Researcher: The binder covers a surface made mostly of loops, with a short stretch of helix, on an MBL fold metallo-hydrolase from Lentisphaerota.

The target is: MKIATVPTGLLETNCYLVRPDDSRTLYVIDPGADARDIADRAAEFDYDRVAVLLTHAHVDHISGLGELCRLLRPAYVYLRGPDQAFYASPENSLPPYLPAAKDLPAVTGSTEDSDFKVIPLPGHTPGGSGFLFRGDPPALFVGDTIFAGSVGRTDLPGGDTATLLDSIRTQLLTLPDEVELYPGHGPATTVGRERKNNPYIRNSNYDQW

The starting design, a helical minibinder of 69 residues, is: MSAAERLAEEIFEEARREVGDDPRAIARRALALVMEEQQKEDDPEDGLERINAAWQRLDELYEEFLRSR

The two are predicted to dock like this:
Amino acid sequence: MKIATVPTGLLETNCYLVRPDDSRTLYVIDPGADARDIADRAAEFDYDRVAVLLTHAHVDHISGLGELCRLLRPAYVYLRGPDQAFYASPENSLPPYLPAAKDLPAVTGSTEDSDFKVIPLPGHTPGGSGFLFRGDPPALFVGDTIFAGSVGRTDLPGGDTATLLDSIRTQLLTLPDEVELYPGHGPATTVGRERKNNPYIRNSNYDQW
Amino acid sequence: MSAAERLAEEIFEEARREVGDDPRAIARRALALVMEEQQKEDDPEDGLERINAAWQRLDELYEEFLRSR
């Protein structure tokens, strides 16, 4: 598969462009801003169809959608149901940094595409999602659930600490070491690297709270 | 004041020294620095509480900065 990373907007939120090897679909993950830059990078891919996948509904992951939809005309914008009311409300904002997103398209909570699996990763938001693409190695786009050496905050509306840690433990740390992790911010990592070295997971123990 | 809150204050001031008084440049740099410092933690007690406390304090410092302009 071919993967490109476009850091966008104030928070340098990673927009990912993913084209599976045997697919005619370009997947755009978290077009947070700078839709022209995203579209310019998309032109380097071979595809005849675009789909958008949203890991969660915070403004820095979604605010490029209006313009991106005009430029690339995606077949759909995917967002898991638990984040959809949040997406459509002022609560998607990140004060004091970013006001709520405007010019948002309709989203769907379902897709018939089989190029990826949706992995529920609640905790940073109620509807947090991972997108697992087959490959050698496989690639999992995790939004703001886990970062290289850190984890997502859980103190914003709808966040929950125990839920986040459970998502990581049951959905991520049960995967093979070689699975690549593509976070919403910062560099890529692997399941194995984070299992061994991430201080918030390695030493985390819920009975130590 | 917690260690996480003291770290956020030090980071905010470092960002301002590096980039000056442009609010967007300060936010970008300070957010990057918090991520870098969290990666350096060798054995963080309180785990996610420390992450949340650092971010909360940074949010407060940035809001105070905006109001002081």

How do they meet?

Modeller: Every structure and outcome here is a computed prediction, untested by experiment. The binder's second helix lies against target Leu10, Leu11, Glu12 and Phe147, and the following loop reaches target Tyr200. Its third helix runs from target Thr161, across Val151, Arg153, Thr154 and Asp155, to Pro96 and Tyr97.

Researcher: The first candidate changes binder Asp42 to Glu and Gly47 to Ala. Is that favourable or unfavourable for binding?

Modeller: Neither; it is predicted to be neutral. Ala47 rests its new methyl on target Tyr200, but loop position 42 loses a backbone hydrogen bond to target Arg202. Gains and losses may cancel, and the start remains the running best.

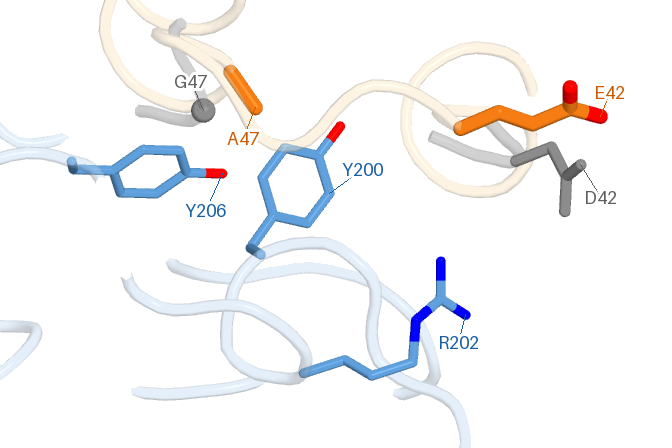
Asp42 to Glu and Gly47 to Ala, with old side chains gray, new ones orange, and target Tyr200, Arg202 and Tyr206 blue. Here and below, any dashes link polar atoms that lie close in one sampled model; the description keeps to bonds found in a majority of the models.

Researcher: How do you rate Ala27 to Val, Arg28 to Lys, Glu41 to Asp and Asp59 to Gly?

Modeller: Harmful, most likely, according to the prediction. Gly59 gives up the aspartate's salt bridge to target Arg153 and its packing against target Pro96 and Tyr97. Lys28 still pairs with target Glu12 but loses the hydrogen bond to target Gly9. Either loss could matter.

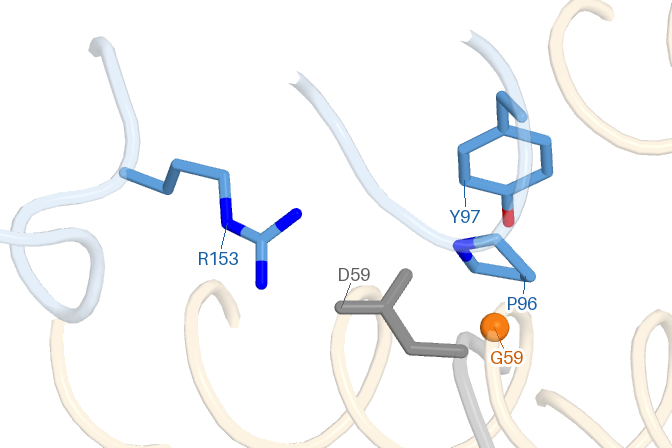
Asp59 to Gly beside target Pro96, Tyr97 and Arg153.

Researcher: Do Met35 to Arg, Glu41 to Phe, Leu58 to Tyr and Glu63 to His strengthen the binder's hold?

Modeller: No, predicted binding gets far weaker. Met35 originally touches target Phe147, and Glu63 touches target Pro96. This candidate cannot be placed reliably, so there are no new contacts to explain the drop.

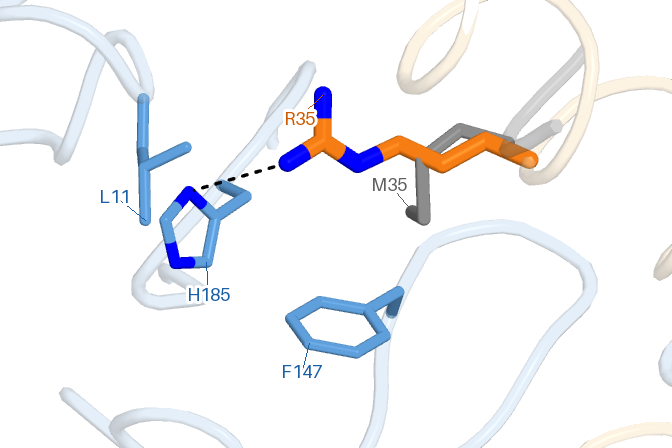
Met35 to Arg with target Leu11, Phe147 and His185.

Researcher: Is Gln39 to Val with Leu48 to Arg favourable or unfavourable?

Modeller: Strongly unfavourable in the prediction, which leaves the binding position uncertain. Leu48 sits among target Val151, Thr154, Thr161 and Leu164, where a charge probably fits poorly. However, the glutamine that hydrogen bonds to target Ala148 is also gone.

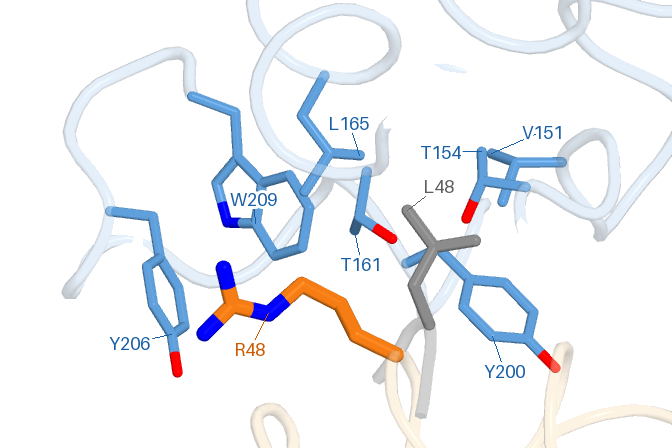
Leu48 to Arg near target Val151, Thr154, Thr161 and Leu165.

Researcher: Rate Arg24 to Thr with Ile51 to Met.

Modeller: Beneficial, most likely; the prediction makes this the running best. Thr24 keeps the contact with target Leu10. Met51 only grazes target Tyr200, whereas isoleucine lies against it and target Val151 and Arg153, so these contacts do not explain the gain. New hydrogen bonds from binder Arg28 and Gln38 to the target backbone may contribute.

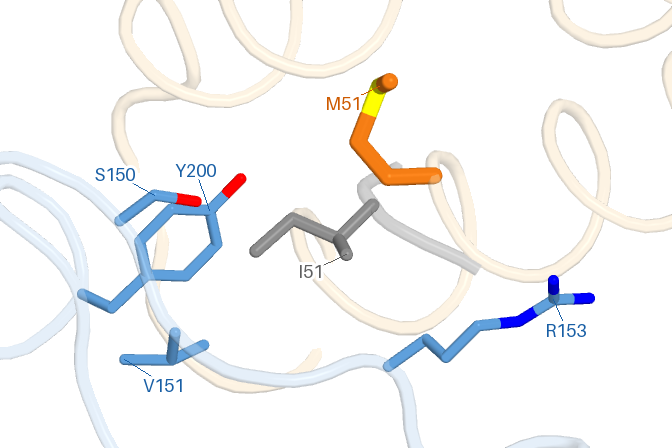
Ile51 to Met among target Ser150, Val151, Arg153 and Tyr200.

Researcher: Does adding Ala27 to Tyr and Asn52 to Tyr tighten the hold?

Modeller: No, modelled binding gets far weaker, with no dependable placement. Ala27 lies against target Tyr97, and Asn52 hydrogen bonds to both backbone and side chain of target Thr154. A bulky ring could crowd either site.

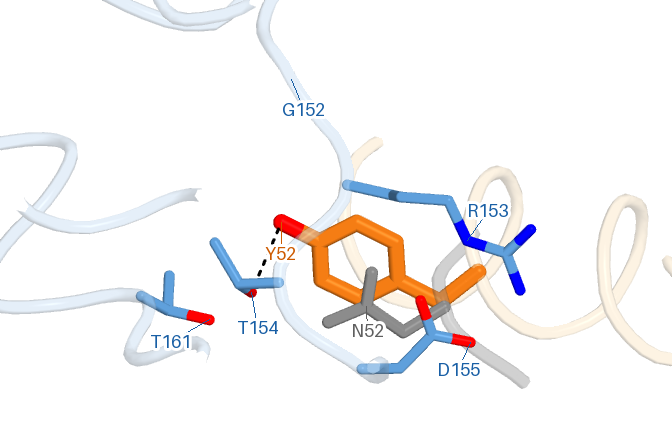
Asn52 to Tyr beside target Arg153, Thr154 and Asp155.

Researcher: Is Gln39 to Pro with Trp55 to Phe favourable or unfavourable?

Modeller: Favourable, as predicted binding improves, and both join the running best. Loop position 39 trades its hydrogen bond to target Ala148 for packing against target Pro199 and Tyr200, although binder Gln38 loses hydrogen bonds. Phe55 lies on target Arg153 as tryptophan does. Proline may suit the neighbouring rings and stiffen the loop, but this pair does not isolate its effect.

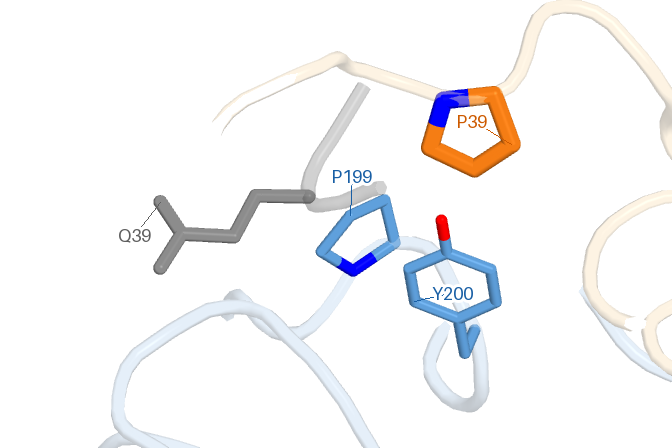
Gln39 to Pro near target Pro199 and Tyr200, with the old binder laid onto the new pose.

Researcher: How would you rate Leu31 to Phe, Met35 to Arg, Gly47 to Ala and Glu63 to Ala?

Modeller: Predicted to be beneficial, so all four carry forward. Phe31 adds target Leu11 to its contact with Tyr97, and Arg35 reaches beyond target Phe147 to Ser150 and His185. Ala47 meets target Tyr200, while Ala63 keeps touching target Pro96. Broader packing plausibly helps, though no single mutation can take credit. Arg35 also appears in an earlier, much weaker candidate, so its context evidently matters.

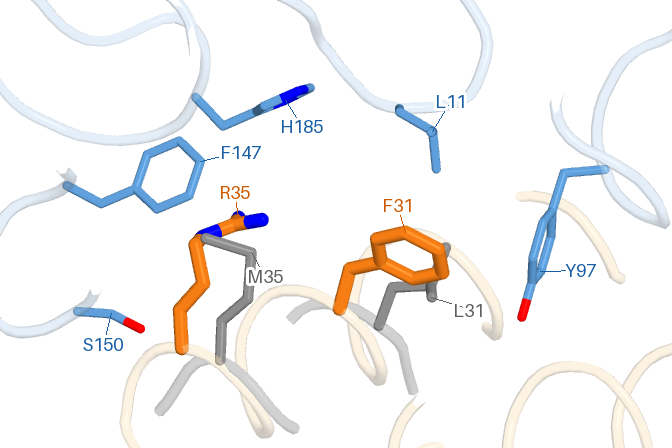
Met35 to Arg and Leu31 to Phe with target Leu11, Tyr97, Phe147, Ser150 and His185.

Researcher: Do Phe31 to Val and Asn52 to Thr strengthen binding?

Modeller: No, it is predicted to get far weaker, and the binder's position becomes uncertain. Valine offers less surface to target Leu11 and Tyr97, and threonine may be too short to reproduce asparagine's hydrogen bonds with target Thr154.

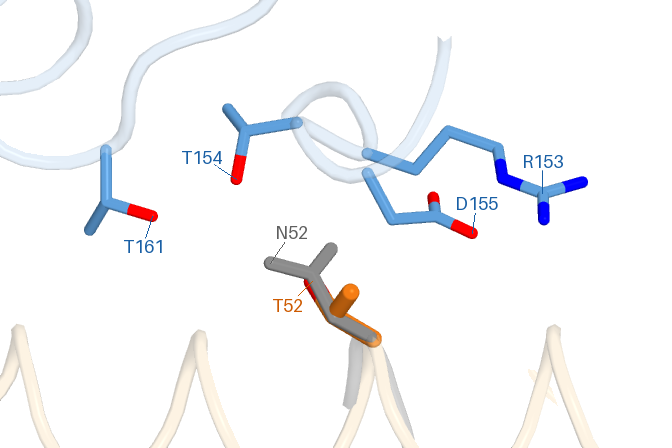
Asn52 to Thr near target Arg153, Thr154, Asp155 and Thr161.

Researcher: Is Pro39 to Lys with Tyr62 to Phe favourable or unfavourable?

Modeller: Unfavourable, by a large predicted margin. Lys39 leaves target Pro199 and Tyr200 and finds no lasting partner, while Phe62 stays against target Pro96 and Tyr97. That suggests the proline matters, though losing tyrosine's hydroxyl could too.

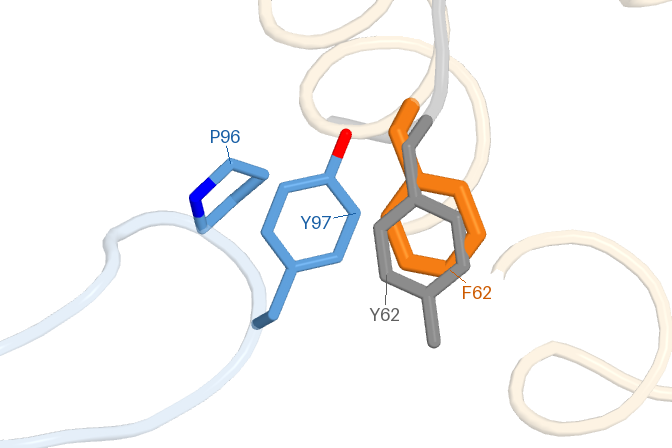
Tyr62 to Phe beside target Pro96 and Tyr97.

Researcher: Rate Phe31 to Val with Glu37 to Ala.

Modeller: Neutral, most likely; the prediction leaves the running best unchanged. Val31 still reaches target Leu11 and Tyr97, and position 37 hardly meets the target either way. Since valine is tolerated here, Asn52 to Thr is the likelier cause of the earlier drop.

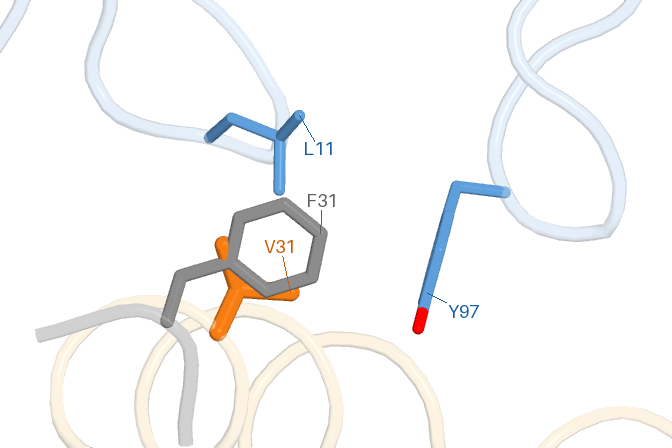
Phe31 to Val beside target Leu11 and Tyr97.

Researcher: Do Glu45 to Arg and Phe55 to Ala strengthen the hold?

Modeller: No, predicted binding stays roughly where it is. Arg45 keeps target Thr161 but loses Leu165, and Ala55 only brushes target Arg153. Neither the negative charge at 45 nor the ring at 55 seems essential.

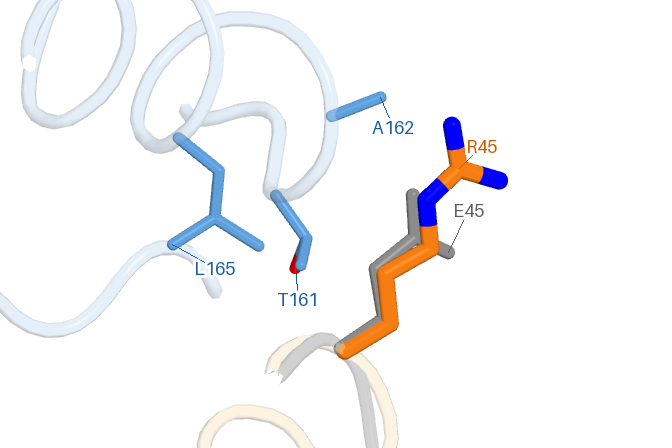
Glu45 to Arg near target Thr161, Ala162 and Leu165.

Researcher: Is Arg35 to Phe with Pro39 to Ala favourable or unfavourable?

Modeller: Unfavourable, as modelled. Phe35 retains target Phe147 and His185 but loses Ser150, and Ala39 lacks proline's close fit against target Pro199 and Tyr200. Binder Gln38 regains a hydrogen bond to target Ser150, apparently without making up the difference. Either mutation could be responsible.

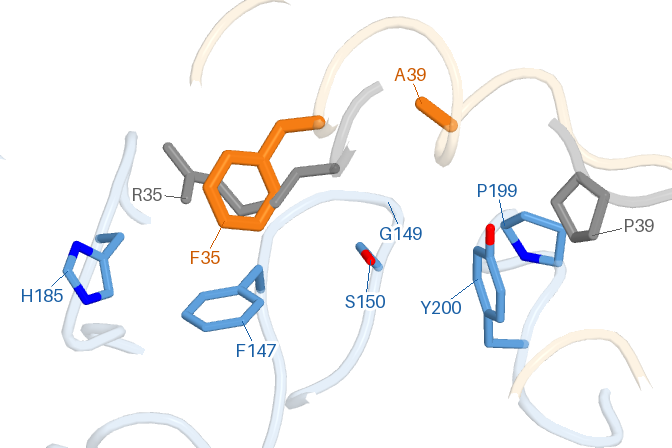
Arg35 to Phe and Pro39 to Ala with target Phe147, Ser150, His185, Pro199 and Tyr200.

Researcher: How do you rate Arg28 to Val, Phe31 to Tyr, Gln56 to Gly and Tyr62 to Trp?

Modeller: Expected to be harmful. Val28 cannot make arginine's hydrogen bonds to the backbone of target Gly9 and Leu10. Tyr31 exchanges contact with target Leu11 for a hydrogen bond to target Arg153, and Gly56 loses one to target Asp155. Trp62 stays on target Pro96 and Tyr97. These effects cannot be separated here.

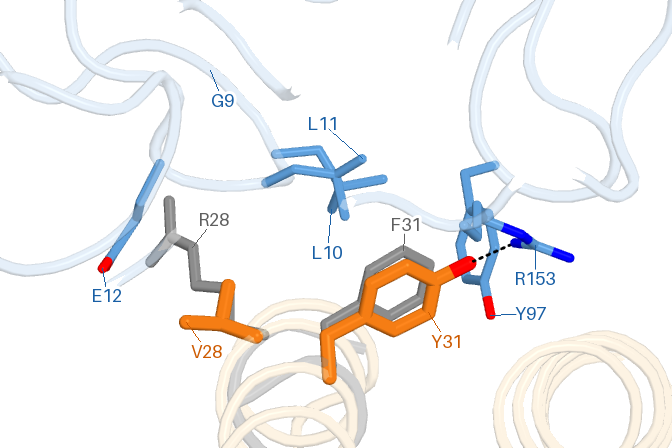
Arg28 to Val and Phe31 to Tyr with target Gly9, Leu10, Leu11, Glu12, Tyr97 and Arg153.

Researcher: Do Phe31 to Val, Leu48 to Trp, Glu49 to Gln and Phe55 to Glu strengthen binding?

Modeller: No, computed binding gets far weaker. Trp48 adds contact with target Leu164, and Glu55 forms a salt bridge with target Arg153. Yet Gln49 loses the hydrogen bond to target Thr161, Val31 loses steady contact, and binder Pro44 and Glu45 come off the target helix. The large tryptophan may be wedging its neighbours away.

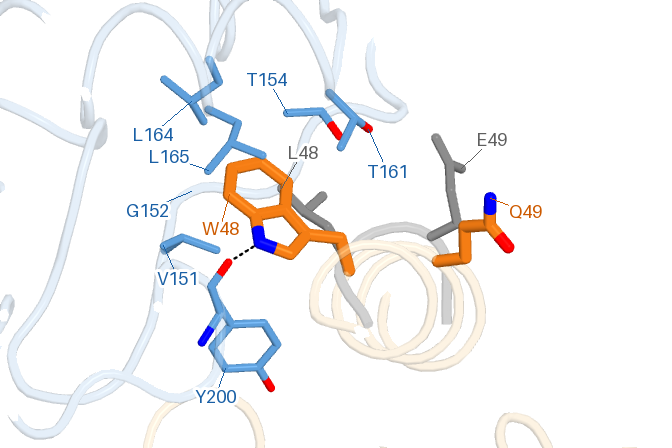
Leu48 to Trp and Glu49 to Gln near target Val151, Thr154, Thr161, Leu164 and Leu165.

Researcher: Is Thr24 to Arg with Phe55 to Trp favourable or unfavourable?

Modeller: Neither; it looks neutral in the prediction. Both restore starting residues and keep their respective contacts with target Leu10 and Arg153. By inference, their earlier partners, Ile51 to Met and Gln39 to Pro, are the likelier sources of those gains.

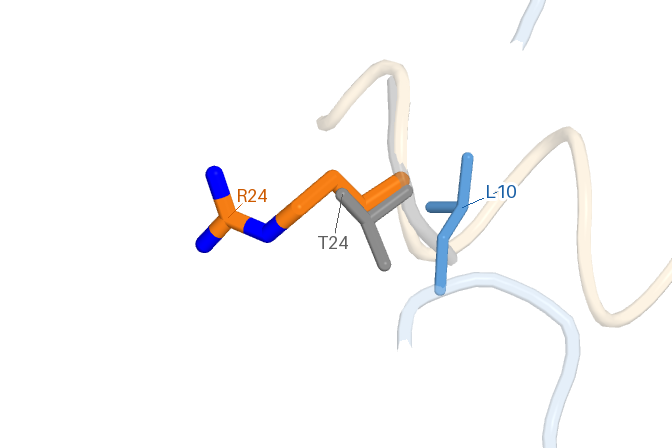
Thr24 to Arg beside target Leu10.

Researcher: Rate Phe55 to Leu with Gln56 to Gly.

Modeller: Neutral, most likely, with predicted binding little changed. Leu55 still covers target Arg153, while Gly56 gives up the hydrogen bond to target Asp155. That bond seems dispensable, which shifts suspicion in the earlier Gly56 candidate towards positions 28, 31 and 62.

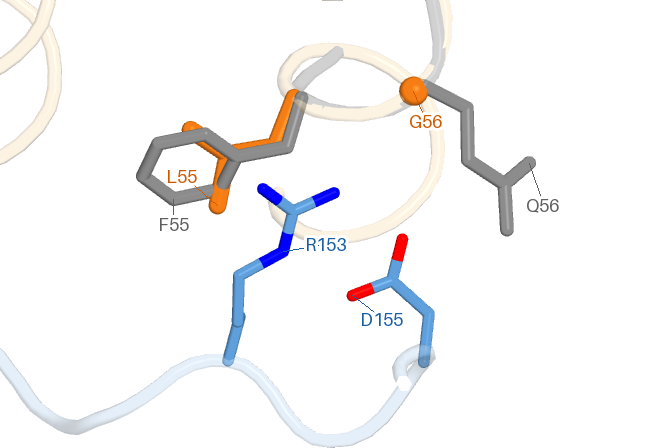
Gln56 to Gly and Phe55 to Leu beside target Arg153 and Asp155.

Researcher: Do Glu37 to Phe and Ala63 to Trp strengthen the hold?

Modeller: No, modelled binding stays about the same. Phe37 remains at the fringe of target Tyr200, and Trp63 touches target Pro96 as alanine does. Binder Phe31 picks up target Leu94 without evident benefit, and neither mutation is kept.

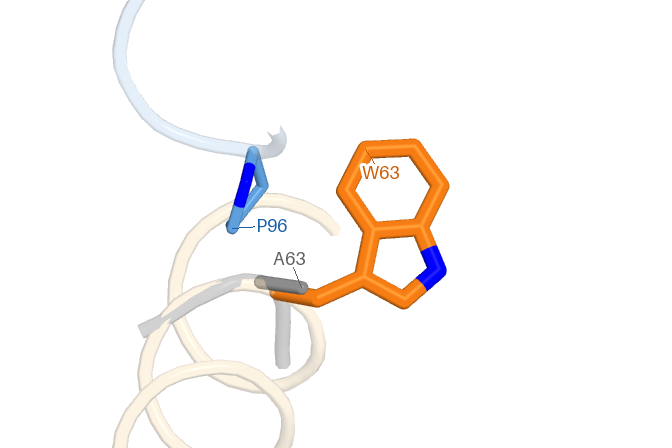
Ala63 to Trp beside target Pro96.

Researcher: Which design is best overall?

Modeller: The one carrying Arg24 to Thr, Leu31 to Phe, Met35 to Arg, Gln39 to Pro, Gly47 to Ala, Ile51 to Met, Trp55 to Phe and Glu63 to Ala. It is predicted to bind far better than the start, with a confidently modelled interface.

Its sequence is: MSAAERLAEEIFEEARREVGDDPTAIARRAFALVREEQPKEDDPEDALERMNAAFQRLDELYAEFLRSR

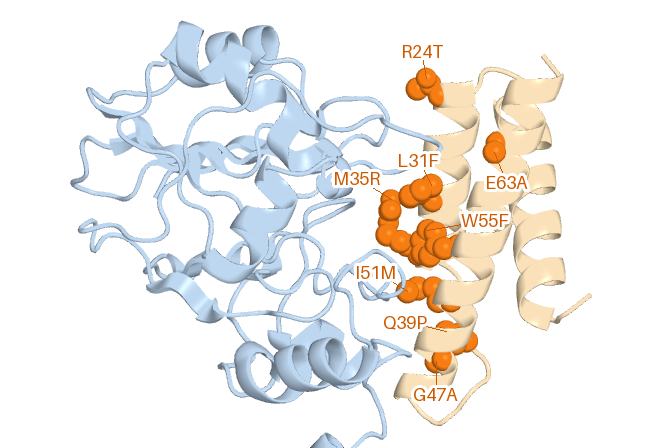
The whole final complex, with the target pale blue, the binder pale orange, and side chains that differ from the start as orange spheres.

Researcher: What does this target want from a binder?

Modeller: The predictions favour close nonpolar packing around a few polar anchors, though the mutations come in groups and each role is inferred. In the binder's loop and third helix, they favour Pro39 against target Pro199 and Tyr200, small Ala47 beside that tyrosine, Leu48 between target Val151 and the target helix, and flexible Met51, which in the final design meets target Val151, Arg153 and Tyr200. On the second helix, they favour a hydrophobic residue at 31 against target Leu11 and Tyr97, and long Arg35 across target Phe147, Ser150 and His185.

The likely polar anchors are binder Asn52 on target Thr154, binder Asp59 on target Arg153 and Tyr97, and binder Arg28 on the backbone of target Gly9 and Leu10. Binder Tyr62 lays a ring over target Pro96 and Tyr97, while binder positions 24, 37, 45, 55, 56 and 63 tolerate change.

The predictions argue against replacing Asn52 or Pro39, shortening Arg28 or Asp59, and putting a charge or a large ring at 48. An added contact is no assurance of better predicted binding, especially when neighbouring residues lose theirs.